# A nanobody against a BrnT toxin, mutant by mutant

The starting design is a 123-residue nanobody that lies against a BrnT family toxin from Erwiniaceae, making contact mostly through its CDR1 and CDR3 loops.

Target: MPLLYLHHGYTYEWDSKKAQHNLDKHKISFELACEVFDDPNILSTRDLSEIYGEERWQHLGEIKGCVVLLVVSTDRNDNIRIISARKALPKEIGRYRQW

Starting nanobody: QVQLVESGGGLAQAGGSLRLSCAASGRTIRRYAMAWFRQPPGKEREFVAAGSWDGGSTYYADSVKGRFTISRDNAKNTVYLQMNSLKPEDTAVYYCAAKMGRRVYNEENYWYWGQGTQVTVSS

Predicted starting complex, target first:
């Protein structure tokens, strides 16, 4: 069963086992990952590796005013489904800041 | 998903006015930048107008600046394009689009699109 998480008027969801795995591996909770969507400077790009279906987005956003995350999401009806979250790599941070 | 549905298109005379509406559903547009693009006959789709998600900044193509006004009503989950002093070159299919973040001009940054509404301006 996906966990539902309401944050600032949007509903997020995720697989709880994937969220725990992500926390163990990357030290980023999916609750924290949702904060990238509060960043007015978020850089969201479509993942063009789609194969006949589910669209995915990669989001670069700054949280807590100091850390840039890469968050991968997809739509589940009206919910934003979090797939993965990690700290951004230097090249990704550069892309985020080149605005 | 954010579903976007445009309305308010039609026939207008040069010098006239039209008001387009874009009704959003599925999610609130409160955190989305909202934009209008248009595709004139036989031409590529082009940027018309955008508003930032907090309503603090609006952006316009040079060809429409001073004539068109974008606005939003978050309570109605709706975005508007007031088009005044219409010209025949404004004839196009007008599309509403939504994204998060600040890059408002490039259509490749928009993930949700309406089906479009036709605006025809006769001389």
């Amino acid at each position: 069963m996906p966990l539902l998480y309401l944050h600032h008027g949007y509903t997020y969801e995720w697989d709880s086992k994937k969220a725990q795995h992500n926390l163990d591996k990357h030290k980023i909770s999916f609750e924290l990952a949702c904060e990238v969507f509060d960043d007015p400077n978020i850089l969201s790009t479509r993942d063009l590796s789609e194969i006949y279906g589910e669209e995915r987005w990669q989001h670069l956003g700054e949280i807590k005013g100091c850390v840039v995350l890469l968050v991968v999401s997809t739509d589940r009806n009206d919910n934003i489904r979090i797939i993965s979250a990690r700290k951004a790599l230097p090249k990704e941070i550069g892309r985020y800041r080149q605005w | 998903q954010v579903q976007l549905v445009e309305s308010g298109g039609g026939l207008a005379q040069a010098g006239g006015s039209l008001r387009l509406s874009c009704a959003a559903s599925g999610r609130t547009i409160r955190r989305y930048a909202m934009a209008w693009f248009r595709q004139p006959p036989g031409k590529e789709r082009e940027f018309v107008a955008a508003g930032s998600w907090d309503g603090g900044s609006t952006y316009y193509a040079d060809s429409v600046k001073g004539r068109f006004t974008i606005s939003r009503d978050n309570a109605k989950n709706t975005v508007y394009l007031q088009m005044n002093s219409l010209k025949p070159e404004d004839t196009a299919v007008y599309y509403c689009a939504a994204k998060m973040g600040r890059r408002v001009y490039n259509e490749e940054n928009y993930w949700y699109w309406g089906q479009g509404t036709q605006v025809t301006v006769s001389s």

Residues are numbered sequentially along each chain, without an antibody numbering scheme. All structures and binding outcomes here are computational estimates, and none has been measured.

In CDR1, R27, T28, R31 and Y32 gather around the target's Y10. R27 also forms a salt bridge with target D75, and R31 with target D38. CDR2 sets W53 against target P40. CDR3 stretches from the target's F37, N41 and W99 to the strands carrying S44, W57 and D75.

Each mutant is made from the running best, initially this design, and compared with it.

## Around the target's W57 and D75

The first mutant combines G26T in CDR1 with Y112R in CDR3. G26 only grazes target D78, while Y112 hydrogen-bonds to target D75. With both mutations, the nanobody is predicted to bind far less readily, and it has no reliable modelled position. An arginine near an aspartate sounds attractive, but charge alone does not ensure a fit. Either mutation could be responsible.

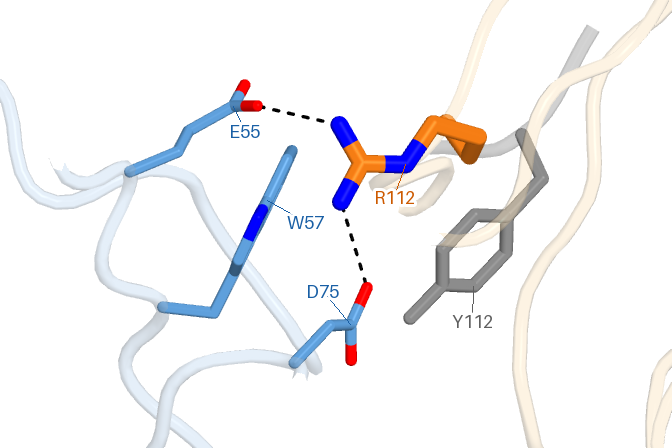
Y112R near target E55, W57 and D75, with the old side chain gray, the new one orange and target residues blue. Dashes in these pictures mark polar contacts in a single prediction; some don't hold up in repeat predictions, and the text doesn't count them.

W111R changes a CDR3 tryptophan that rests against the target's S44 and W57. Computationally, this mutant binds better than the running best. R111 gives up S44 but stays against W57 and adds a salt bridge to D75. Arginine probably suits the spot because its long chain and flat, charged tip can lie along an aromatic ring while reaching an acid. W111R is carried forward.

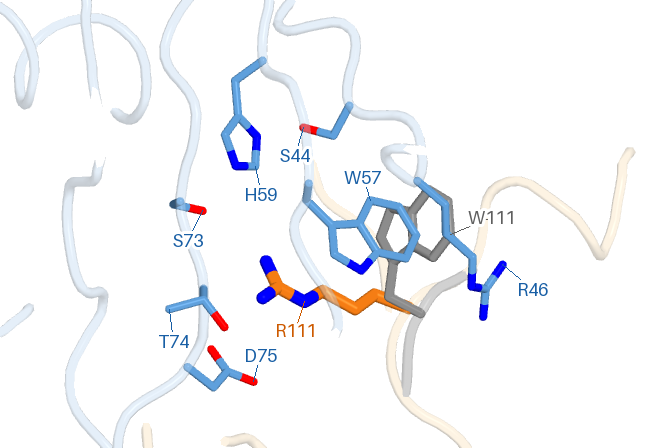
W111R among target S44, W57, H59 and D75.

Next come N109K and R111N, both in CDR3. N109 brushes the target's S44 and W57, and R111 links W57 with D75. With this pair applied, predicted binding falls sharply, and no dependable pose emerges. Asparagine is short and neutral, so it cannot supply the salt bridge, though the lysine may also share the blame.

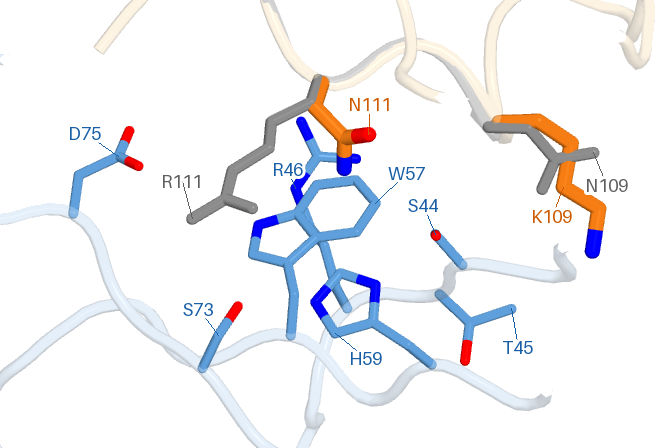
R111N and N109K laid onto the earlier design's pose, near target S44, W57 and D75.

E108D shortens an acidic CDR3 residue that has only glancing contact with target W57. The computed verdict is essentially unchanged binding. D108 is just as peripheral and keeps the same charge, which probably explains the indifference. The running best keeps E108.

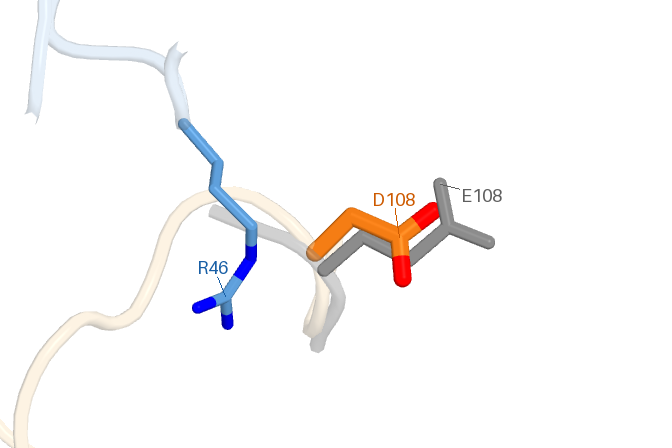
E108D beside target R46.

## The P40 loop and neighboring patches

R30S and R102N replace arginines in CDR1 and CDR3. R30 hardly reaches target Y10, whereas R102 hydrogen-bonds to target N41 and leans on both N41 and W99. The pair is likely an improvement.

S30 remains marginal, but N102 makes a backbone-to-backbone hydrogen bond with target P40. The binder's W53 now also meets D39, and its R103 hydrogen-bonds to the backbone of target N41 and Y96. A smaller residue at 102 may let CDR3 settle closer, although the two mutations are never tested apart. Both join the running best.

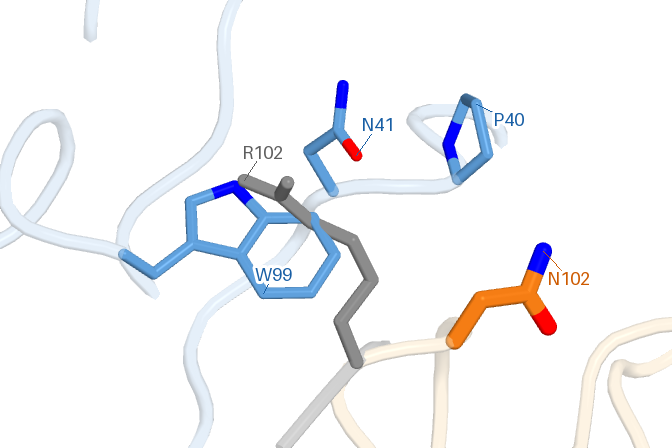
R102N next to target P40, N41 and W99.

G26E and Y110R put charges at two fringe positions: CDR1's G26 skims target D78, and CDR3's Y110 skims target W57. This mutant is predicted to bind much less readily, with no trustworthy placement. Such light contacts explain little. Glutamate might be repelled by D78, or either mutation might disturb its own loop.

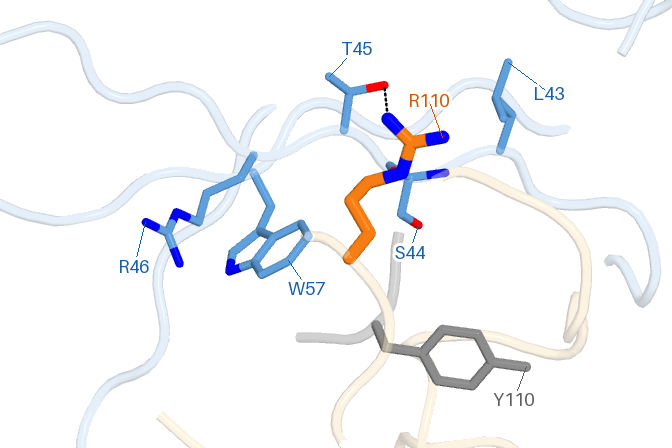
Y110R near target L43, S44, R46 and W57.

Another mutant pairs W53N with R111K. In CDR2, W53 covers the target's D39 and P40, while R111 contacts its W57 and D75. In the computation, binding compares very unfavorably with the running best.

K111 preserves both the W57 contact and the salt bridge, but N53 has no lasting hold on the target. Elsewhere, the binder's R31 gains target H8 and M100 gains Y10, while R27 loses I80 and T28 loses Y10. Removing the broad ring from P40 is a plausible cause, but the lysine cannot be cleared.

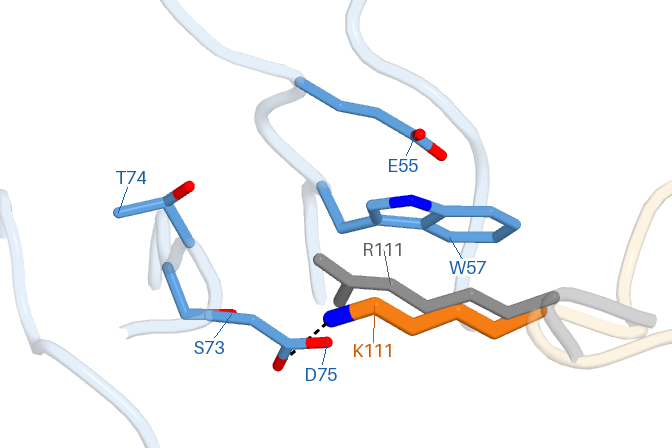
R111K near target E55, W57 and D75.

## Tyrosines facing Y10 and D75

Y32R and Y112A swap out two tyrosines. CDR1's Y32 lies against target Y10, and Y112 both hydrogen-bonds to and presses against target D75. If both mutations are made, binding is expected to drop steeply. The model cannot place this nanobody with confidence. Losing aromatic surface in both loops could explain that, though the effects cannot be separated.

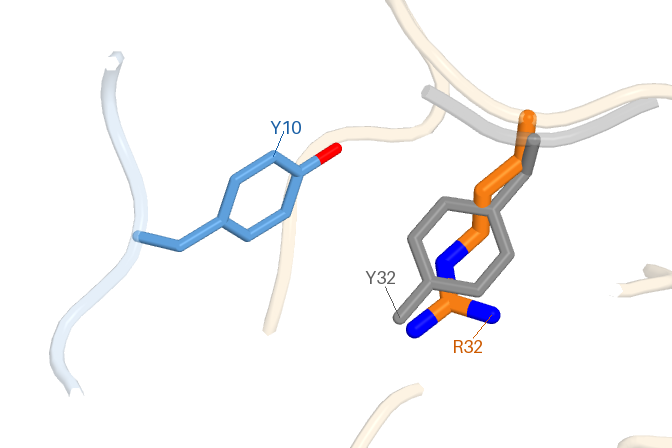
Y32R laid onto the earlier design's pose, beside target Y10.

Y112I changes only the tyrosine that bonds to target D75. The predicted verdict is greatly reduced binding, again without a credible pose. Isoleucine is hydrophobic but has neither the ring nor the hydroxyl, suggesting that greasy bulk alone is not enough beside this aspartate.

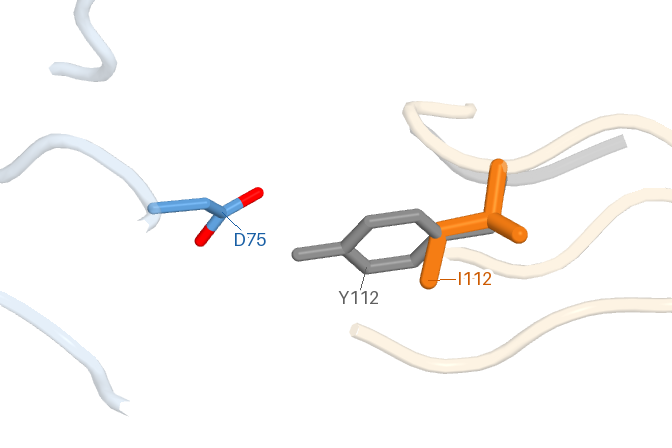
Y112I beside target D75.

## The D75 to I80 turn and its surroundings

R27I alters a busy CDR1 residue. R27 lies against target Y10 and I80, forms a salt bridge with D75, and hydrogen-bonds to the backbone of D78 and N79. This mutation is likely a major setback.

I27 merely brushes D78. The binder's Q1 also loses its contacts with target D75 and N77, and T28 loses its hydrogen bond to Y10. A new contact between binder R103 and target Y96 does not compensate. Arginine's reach, charge and hydrogen-bond donors seem to hold this corner together.

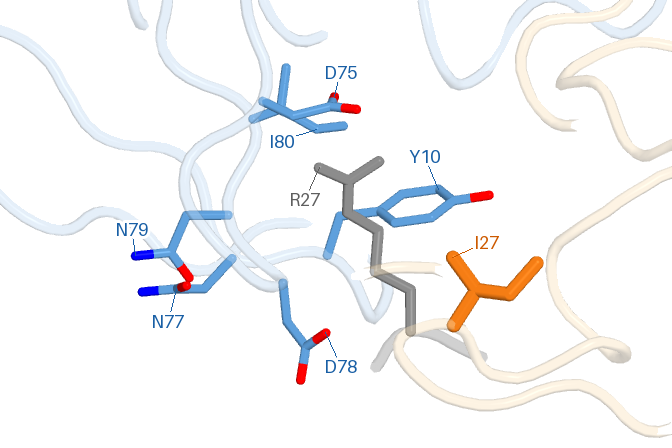
R27I among target Y10, D75, D78, N79 and I80.

G26V adds a branched side chain next door, where glycine just touches target D78. The nanobody is now predicted to bind far less readily. V26 makes no persistent contact, and neighboring R27 loses its Y10 contact, its D75 salt bridge and its bond to the D78 backbone. Glycine can adopt backbone angles that other residues resist, and R27 may need that freedom. This would also fit the threonine and glutamate mutants.

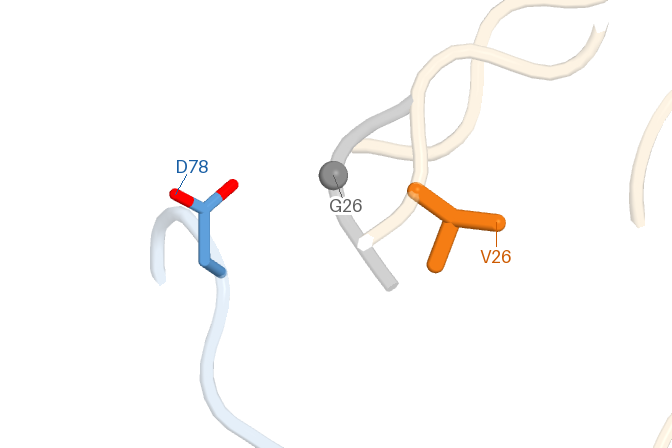
G26V beside target D78.

Y112P puts proline in place of the tyrosine held against target D75. Computationally, it binds far worse than the running best. The pose shifts and P112 has no stable target contact. The binder's R111 loses its D75 salt bridge, R27 leaves I80, and T28 stops resting on Y10. As with isoleucine, the ring and hydroxyl are gone, and proline may additionally distort the backbone.

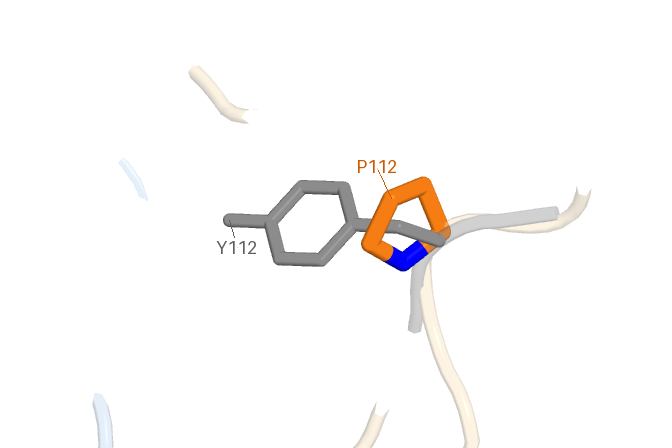
Y112P with the old binder laid onto the new pose, where no target residue is close enough to draw.

R111Y puts an aromatic ring where arginine spans target W57 and D75. With this mutation, modelled binding goes down a long way. Y111 sits against S44 and W57, as the original tryptophan did, but has no salt bridge, and the binder's Q1 loses contact with D75. The comparison suggests that this position does best when it serves both the target's ring and its acid.

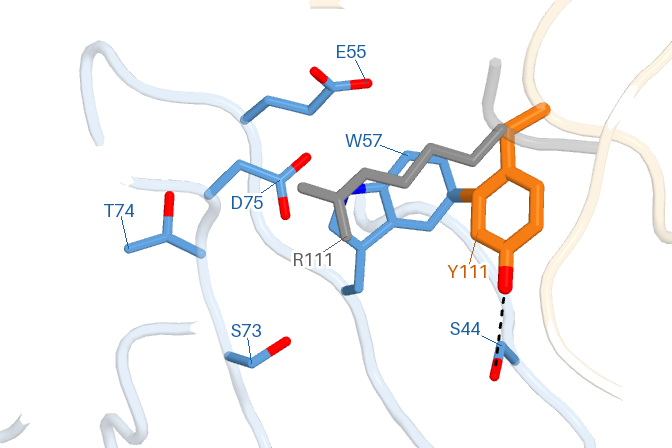
R111Y among target S44, W57, S73 and D75.

## From Y10 across to F37 and W99

T28F enlarges a CDR1 residue that touches target Y10 and hydrogen-bonds to it through the backbone. The computed verdict is much weaker binding.

F28 contacts Y10 and D78, but the hydrogen bond disappears. Binder R27 loses Y10 and I80, and Q1 loses D75, despite new contacts from R31 to target F37 and from R103 to target Y96. The large ring probably crowds CDR1 out of its close fit.

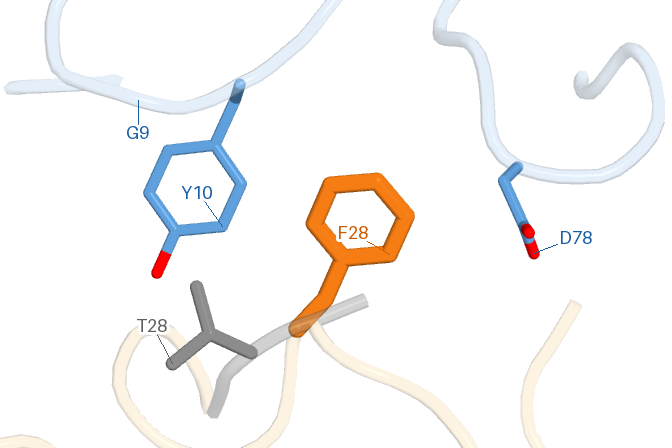
T28F near target G9, Y10 and D78.

S30I and R103I introduce isoleucines into CDR1 and CDR3. S30 lightly touches target Y10. R103 lies against target L43 and W99 and hydrogen-bonds to the backbone of N41 and Y96. Together they are likely a large step backward, and the pose becomes uncertain. Isoleucine cannot make those side-chain hydrogen bonds, which makes R103I the more obvious suspect, though S30I may contribute.

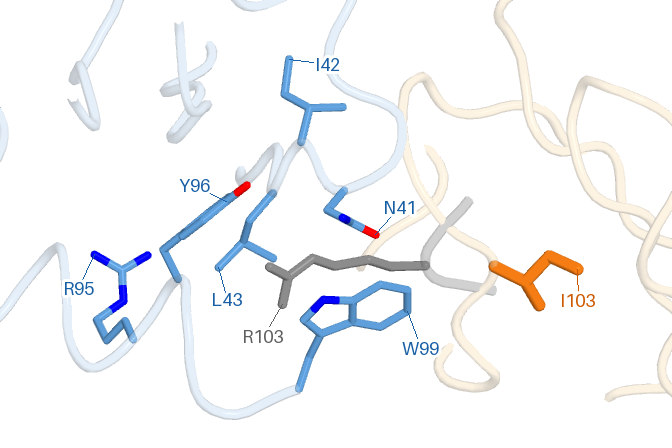
R103I laid onto the earlier design's pose, among target N41, L43, Y96 and W99.

T28S and M100L are both conservative swaps. T28 has its contact and backbone hydrogen bond with target Y10, while CDR3's M100 sits against target F37 and I80. The resulting nanobody is predicted to bind more readily.

S28 keeps the hydrogen bond with less bulk against Y10. L100 keeps F37 and trades I80 for I42. Branched leucine may fit this hydrophobic patch better, and serine may leave CDR1 more room, but neither can be credited alone. Both are carried forward.

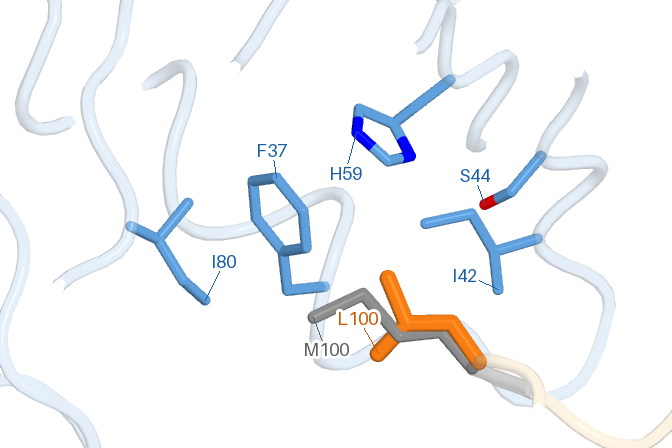
M100L among target F37, I42 and I80.

Y32F removes the hydroxyl from a ring lying on target Y10. It comes with R103Y, which replaces the arginine reaching target N41, L43, Y96 and W99. Computed binding is far poorer than for the running best, and no convincing pose is found. Tyrosine probably cannot reproduce arginine's bonds to the target backbone, although the hydroxyl at 32 may matter too.

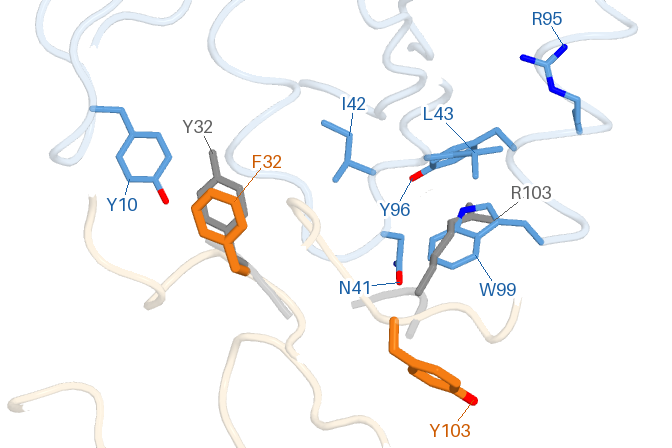
R103Y and Y32F, with target Y10, N41, L43, Y96 and W99.

## The CDR3 edge along W57

Y110D and Y112Q replace CDR3 tyrosines with smaller polar residues. Y110 grazes target W57, and Y112 hydrogen-bonds to and rests on target D75. With both applied, binding is predicted to fall heavily, leaving the placement unresolved. Glutamine can donate hydrogen bonds but may lack the shape needed at 112. The added acid at 110 could also be unwelcome.

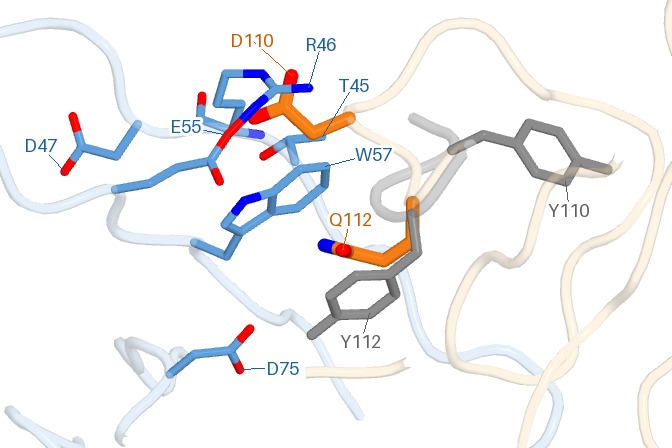
Y112Q and Y110D laid onto the earlier design's pose, near target R46, E55, W57 and D75.

## What this target wants

The best design overall carries T28S, R30S, M100L, R102N and W111R. Its modelled interface is confident, and its predicted binding is far better than the starting design's.

Final nanobody: QVQLVESGGGLAQAGGSLRLSCAASGRSISRYAMAWFRQPPGKEREFVAAGSWDGGSTYYADSVKGRFTISRDNAKNTVYLQMNSLKPEDTAVYYCAAKLGNRVYNEENYRYWGQGTQVTVSS

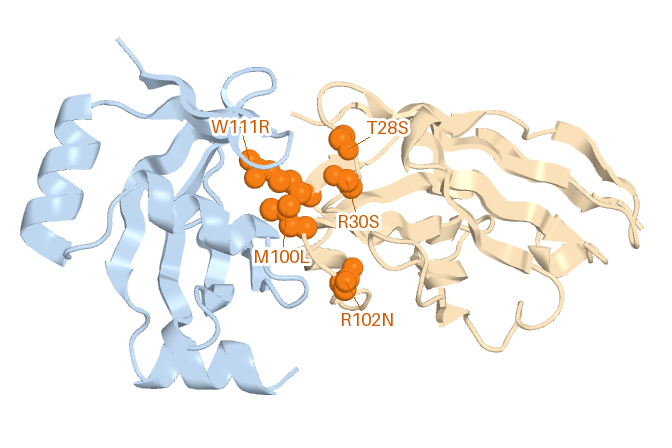
The whole final complex, with the target pale blue, the binder pale orange and side chains that differ from the start as orange spheres.

The predictions favor surrounding target D75 with arginines at binder positions 27 and 111 and tyrosine at 112. Each does more than bond to the acid: R27 holds the target's D78 and N79 backbone, R111 lies along W57, and Y112 presses against D75 itself.

Around target Y10, they favor a compact CDR1, with glycine at 26, a small residue at 28, and R31 and Y32 retained. In the final model S30 also hydrogen-bonds to Y10, and R31 keeps its salt bridge to target D38.

Across the rest of the site, the favored combination has leucine at 100 against target F37 and I42, tryptophan at 53 over D39 and P40, asparagine at 102 beside P40, and arginine at 103 bonding to the N41 and Y96 backbone. These preferences are less certain because they come from paired mutations.

The predictions argue against a side chain at 26, bulk at 28, replacing Y112, and trading the key arginines for hydrophobic or aromatic residues. Light contact is no guarantee that a position is free to change: E108 tolerates a conservative swap, but G26 appears to support the neighbor that grips the target.